# Mutating a nanobody against a Paenibacillus flagellatus DUF4214 protein

The target, from a DUF4214 domain-containing protein of Paenibacillus flagellatus: MGMRIYETLQGLMRLEGEEFVAEAYRQLLDREADPVGMEHHLNLLCGGATKANIIIGLMLGAEAAVYYSQR

The starting nanobody: QVQLVESGGGLVQAGDSLTLSCAASGRTFRIKAMGWFRQHPGKEREFVASIILIFGITYYADSVKGRFTISRDDVKNMVYLQMNSLKPEDTAVYYCAAHRSVVGVSYPEAYNYWGQGTQVTVSS

A model of the two together, with the target as the first chain:
Amino acid sequence: MGMRIYETLQGLMRLEGEEFVAEAYRQLLDREADPVGMEHHLNLLCGGATKANIIIGLMLGAEAAVYYSQR
Amino acid sequence: QVQLVESGGGLVQAGDSLTLSCAASGRTFRIKAMGWFRQHPGKEREFVASIILIFGITYYADSVKGRFTISRDDVKNMVYLQMNSLKPEDTAVYYCAAHRSVVGVSYPEAYNYWGQGTQVTVSS
């Protein structure tokens, strides 16, 4: 987990487009992007969102999903 | 395929400090967050602290904020809980847990791997 965690973030930030979105899902959420989520985030990137914006949005959306699943 | 072993528990007096350690081994490459939970007698496990490994972001239960600090040693695959100003109500079995995602890090039900626990007893 040491230097590998830092290298994972660096590796993620070197990716572009679909590869970036796919790997963000795997690294942050431990799952594959669904087709709707992939298209949504690719559209955001095309519209000028930064990779950091995509990461923040993924985490916020996934956190909300976990919150509503708790009872 | 991930093993977690807690250590550092014991009997201390109110006001004392104690450091818990958690050693992670096995296939740890998918672990994205680590947490500490505790279980009081007759109660369910409750959240204490967590750390998102990739970002270093930490979270704490309100009851321990300012007294407890979670930290990590990425080289040794260790996570620590520094517990200061201990109170009798901190008496519990403390569990280390590992999570495969960066979200839901305060929910025990979300964690994939658990240690066997270490007893902390704080006498008045």
């Amino acid at each position: 987990m040491g230097m590998r965690i830092y290298e994972t973030l660096q590796g993620l930030m070197r990716l572009e487009g679909e590869e970036f979105v796919a790997e963000a899902y795997r690294q942050l959420l431990d799952r594959e992007a669904d087709p709707v989520g992939m298209e949504h985030h690719l559209n955001l990137l095309c519209g000028g969102a930064t990779k950091a914006n995509i990461i923040i949005g993924l985490m916020l959306g996934a956190e909300a999903a976990v919150y509503y699943s708790q009872r | 395929q991930v093993q977690l072993v807690e250590s550092g528990g014991g009997l201390v007096q109110a006001g004392d400090s104690l450091t818990l350690s958690c050693a992670a081994s096995g296939r740890t490459f998918r672990i994205k967050a680590m947490g500490w939970f505790r279980q009081h007698p007759g109660k369910e496990r409750e959240f204490v602290a967590s750390i998102i490994l990739i970002f270093g972001i930490t979270y704490y239960a309100d009851s321990v904020k300012g007294r407890f600090t979670i930290s990590r040693d990425d080289v040794k695959n260790m996570v620590y809980l520094q517990m200061n100003s201990l109170k009798p109500e901190d008496t519990a079995v403390y569990y280390c847990a590992a999570h495969r995602s960066v979200v839901g890090v305060s929910y025990p039900e979300a964690y994939n791997y658990w240690g066997q626990g270490t007893q902390v007893t704080v006498s008045s």

Residues are numbered sequentially along each chain, without an antibody scheme. All structures and binding changes here are computational predictions, not observations.

The site was mostly helical and hydrophobic. The nanobody's CDR2 covered target M1, I5, L9, L28 and M59, while CDR3 ran from target L28, L29 and D30 across to the stretch between M59 and Q70. From CDR1, K32 rested against target Q27.

## Trial 1: Y107R

The Y107R variant was predicted to bind far less tightly than the starting design. Binder Y107 had lain against target V66 and Q70, and with arginine there was no reliable pose. A charged group may be a poor neighbour for that valine.

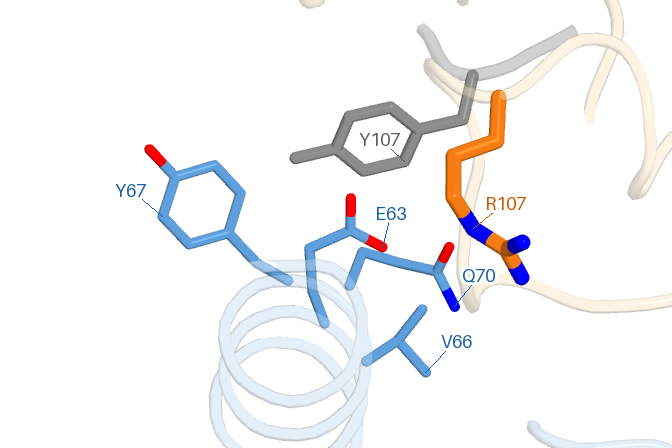
Y107R near target E63, V66, Y67 and Q70, with the old side chain gray, the new one orange and target residues blue. These views use one predicted model apiece and draw its polar contacts as dashes; the discussion ignores those that don't recur across predictions.

## Trial 2: I31V+V103P

Predicted affinity for I31V+V103P fell sharply. Binder I31 had only grazed target M1, whereas V103 had nestled among target L29, M59, A62 and E63. The variant could not be placed with confidence. Proline may have distorted CDR3, though neither mutation was tested alone.

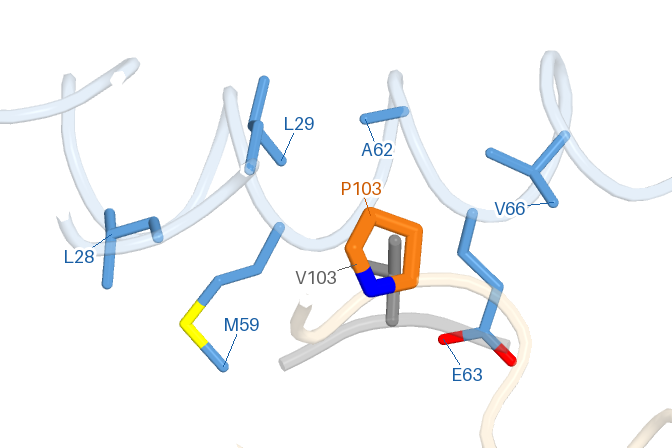
V103P among target L28, L29, M59, A62 and E63.

## Trial 3: Y107W+E109D

Against the current lead, still the starting design, Y107W+E109D was computed to be much weaker. Binder Y107 had contacted target V66 and Q70, and E109 had just reached Q70. The new binding mode was uncertain, so a poor fit of the larger tryptophan ring is only a guess.

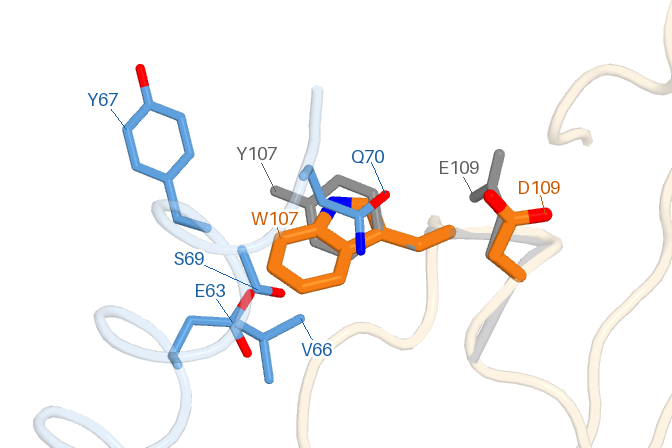
Y107W+E109D laid onto the earlier pose, near target V66, Y67, S69 and Q70.

## Trial 4: L53R

With L53R, the nanobody was expected to grip the target far worse. L53 in CDR2 had sat against target M1 and I5, and the variant had no convincing pose. Those nonpolar side chains probably suit leucine better than a charge that needs water or a partner.

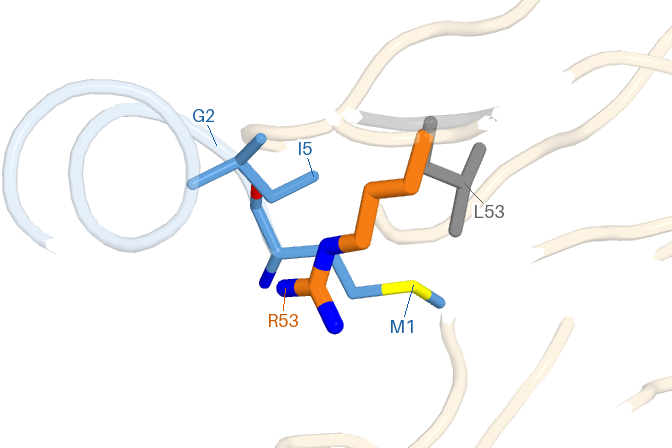
L53R laid onto the earlier pose, beside target M1, G2 and I5.

## Trial 5: I31M+V103N

Carrying I31M+V103N, the nanobody was badly impaired in predicted binding. No dependable complex emerged. Since binder I31 had hardly met target M1, I suspect the polar asparagine, which replaced a valine touching target L29 and M59, but the pair leaves that unproven.

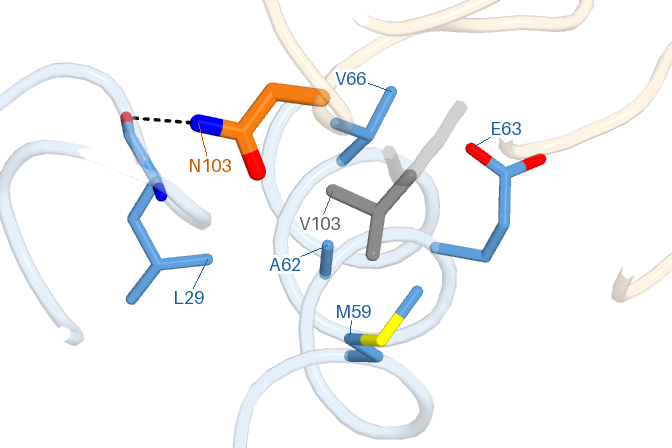
V103N among target L29, M59, A62, E63 and V66.

## Trial 6: F55S+E109D

The F55S+E109D variant was modelled as binding much less tightly than the current lead. Binder F55 had covered target L28 and M59, a greasy surface that small, polar serine would struggle to fill. The variant's placement was unreliable, and E109D, near target Q70, may have contributed.

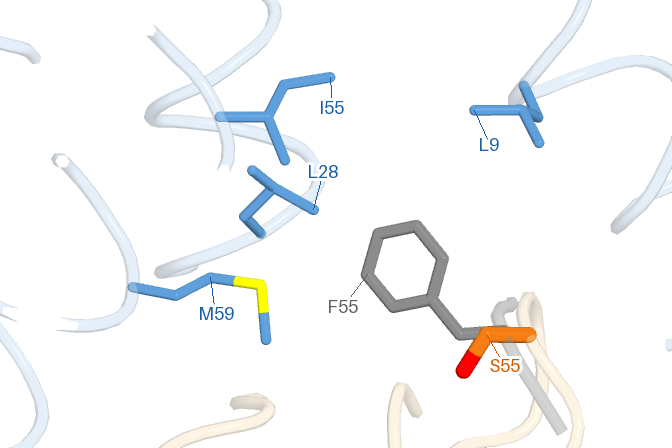
F55S laid onto the earlier pose, with target L9, L28, I55 and M59.

## Trial 7: E109F

Predicted affinity for E109F went up, making it the current lead. Glutamate at this CDR3 position had only brushed target Q70, while phenylalanine lay against both V66 and Q70. The gain plausibly came from extra nonpolar contact, from removing a charge at the interface edge, or both.

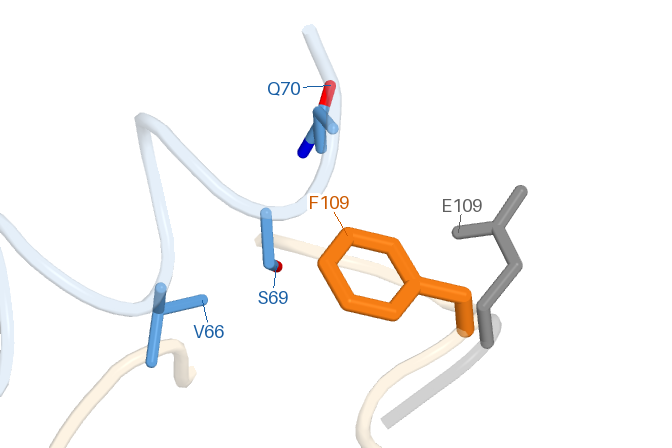
E109F beside target V66, S69 and Q70.

## Trial 8: L53M+I54Y

Compared with the E109F lead, L53M+I54Y was predicted to be far weaker. Binder M53 kept leucine's contact with target I5 and added M3. Binder Y54 kept target I5, L9 and L28 and added T8 and Q27. These contacts do not explain the loss, although tyrosine may have been too bulky or polar there.

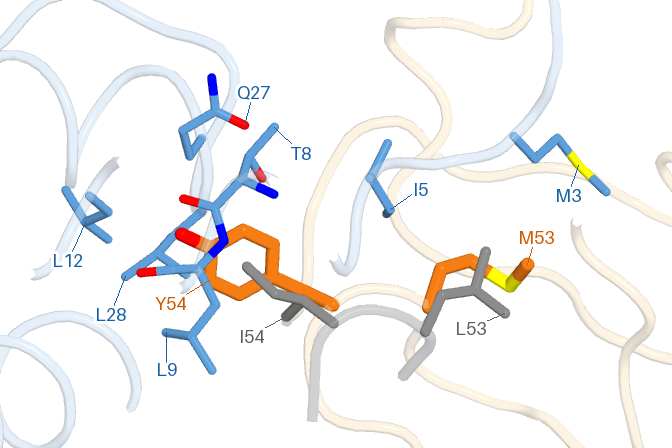
L53M+I54Y with target M3, I5, T8, L9, Q27 and L28.

## Trial 9: Y107F

With Y107F, the modelled grip was worse than the current lead's. Phenylalanine retained target V66 and Q70 and also reached Y67, so lost packing was no explanation. The missing hydroxyl may have suited this partly polar edge, though no hydrogen bond from it to the target was evident.

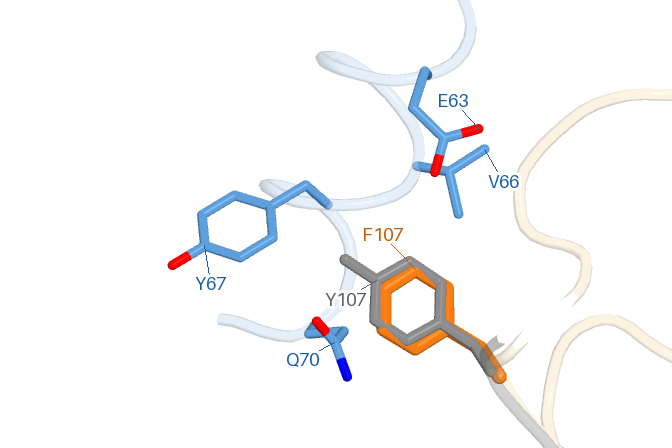
Y107F near target E63, V66, Y67 and Q70.

## Trial 10: S101K+V102I

Carrying S101K+V102I, the nanobody suffered a large drop in computed binding. Binder S101 and V102 had both hydrogen-bonded to the backbone of target L28, with S101 also touching L29 and V102 touching L28 and M59. The variant had no trustworthy pose. Lysine's charge or isoleucine's added bulk could have upset this close approach.

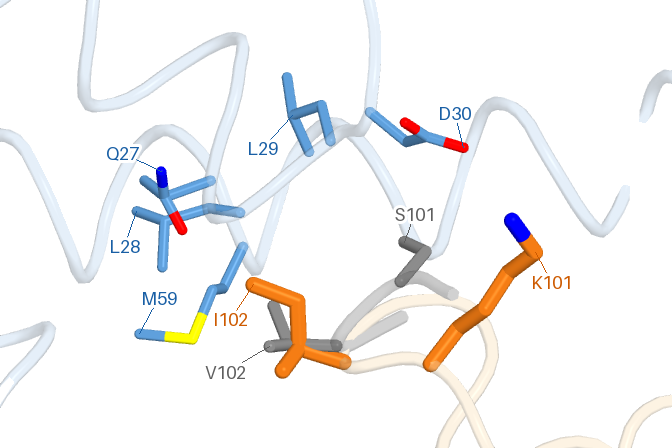
S101K+V102I with target Q27, L28, L29, D30 and M59.

## Trial 11: R100I

The R100I variant was predicted to bind far less tightly than the current lead. Binder R100 had formed a salt bridge with target D30, which isoleucine cannot make, and the variant could not be positioned reliably. As a single mutation, it suggests that this charge pair mattered.

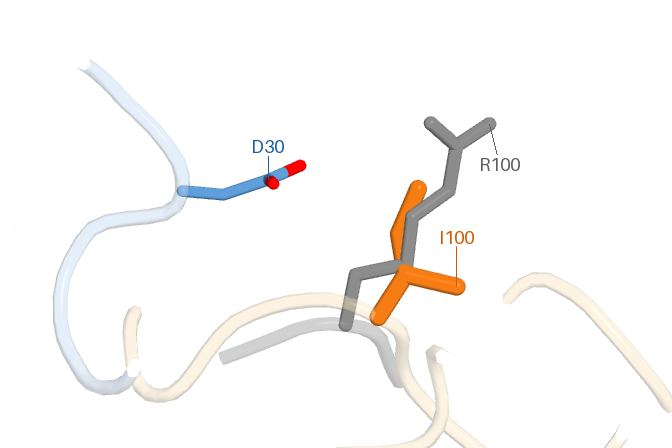
R100I beside target D30.

## Trial 12: K32Q

Predicted affinity for K32Q dropped steeply. In the current lead, binder K32 lay against target Q27 and hydrogen-bonded to its backbone. With glutamine, the pose was uncertain. A shorter, neutral side chain may serve that backbone carbonyl less well than a long, positive one.

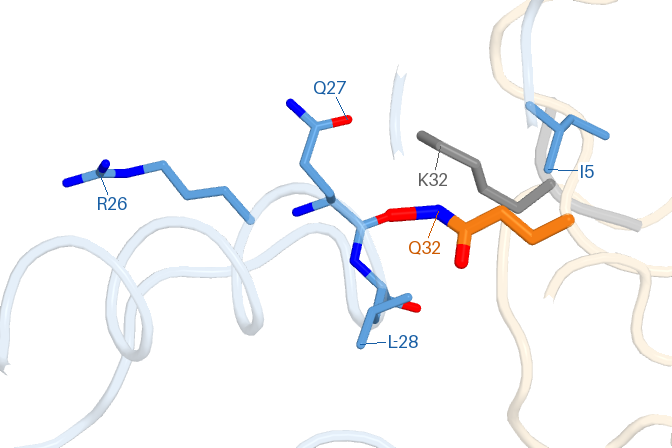
K32Q near target I5, R26, Q27 and L28.

## Trial 13: V103A+Y107R

Against the current lead, V103A+Y107R was computed to be much weaker. No credible pose remained to show new contacts. Alanine would offer less to target L29, M59, A62 and E63 than valine had, but Y107R had been damaging alone in the starting design and could account for the result.

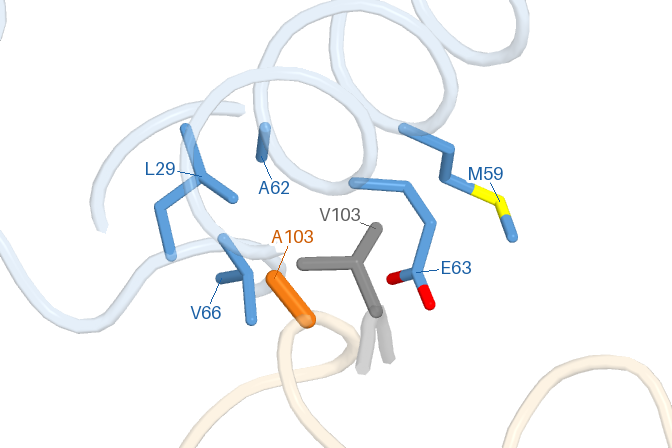
V103A among target L29, M59, A62, E63 and V66.

## Trial 14: S101M+Y107Q

With S101M+Y107Q, the expected grip was about the same, and the E109F design remained the current lead. Binder M101 still touched target L29 but lost serine's hydrogen bond to L28. Binder Q107 left target V66 and only skimmed Q70.

Elsewhere, binder R30 gained contact with target D30 and binder I54 with target T8, while binder V103 lost target L29. Gains and losses may have cancelled. In this combination, at least, neither the serine nor the tyrosine was indispensable.

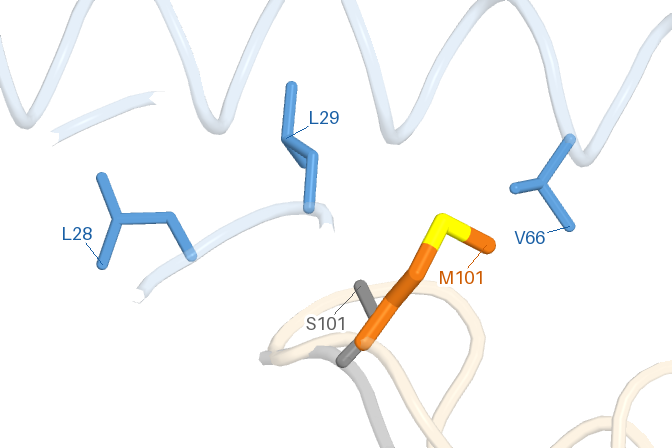
S101M with target L28, L29 and V66.

## Trial 15: I54M+G56D

Carrying I54M+G56D, the nanobody improved in predicted binding, and both mutations joined E109F in the current lead. Binder M54 contacted target I5, L9 and L28, just as isoleucine had, and neither glycine nor aspartate at binder position 56 made a consistent target contact.

The contacts therefore leave the gain unexplained. Flexible methionine may have fitted the patch better, or replacing glycine may have steadied CDR2.

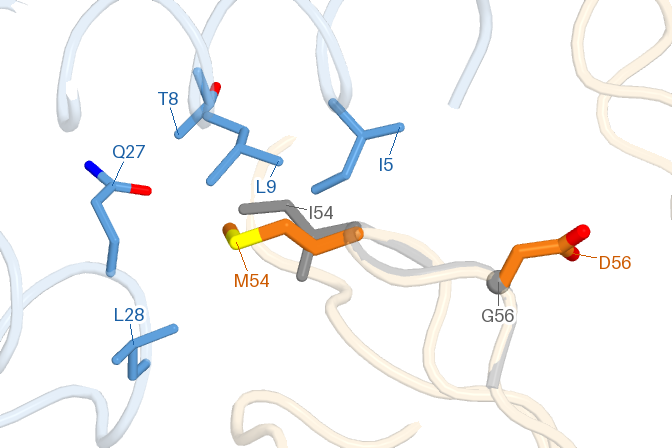
I54M+G56D with target I5, T8, L9, Q27 and L28.

## Trial 16: K32R+F109G

The K32R+F109G variant was predicted to bind more tightly than the current lead and replaced it. Binder K32 had only rested against target Q27 in the preceding design. R32 hydrogen-bonded to both the backbone and side chain of Q27 and touched target I5. Meanwhile, binder G109 gave up phenylalanine's contact with target V66 and scarcely reached Q70.

Arginine's reach and multiple hydrogen-bond donors offer a plausible explanation, but the two mutations were not separated.

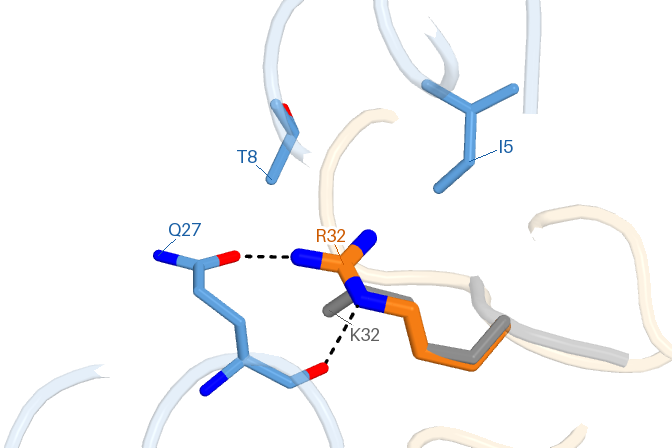
K32R beside target I5, T8 and Q27.

## The final design: K32R+I54M+G56D+E109G

The best design overall, predicted to bind far better than the start, was: QVQLVESGGGLVQAGDSLTLSCAASGRTFRIRAMGWFRQHPGKEREFVASIILMFDITYYADSVKGRFTISRDDVKNMVYLQMNSLKPEDTAVYYCAAHRSVVGVSYPGAYNYWGQGTQVTVSS

Its interface was modelled with confidence. Binder D56, which had no steady partner when introduced, now hydrogen-bonded to target Y6, as did framework R72. Binder T28 made a backbone hydrogen bond to target M1, around which binder A24, M34, L53, N77 and V79 gathered.

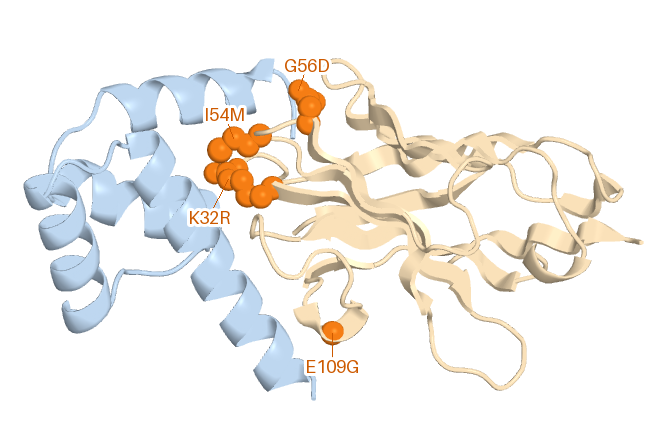
The whole final complex, with the target pale blue, the binder pale orange and side chains that differ from the start as orange spheres.

## What this target wants from a binder

The predictions favored a nonpolar centre: binder L53, M54 and F55 over target M1, I5, L9, L28 and M59, with compact valines at 102 and 103 along the surface from target L28 to E63. Around it they favored long, positive side chains, with binder R100 paired to target D30 and R32 bonded to target Q27. Binder D56 offered a partner for target Y6, though its own contribution was never isolated.

Tyrosine was preferred to phenylalanine or arginine at binder position 107, while glutamine was tolerated alongside S101M. At 109, phenylalanine beat glutamate, yet the best design did without the ring.

On the binder, the predictions argued most directly against arginine at 53 or 107 and against the neutral replacements K32Q and R100I. With less certainty, because these came in pairs, they also disfavored serine at 55, proline, asparagine or alanine at 103, and the combinations L53M+I54Y, S101K+V102I and Y107W+E109D.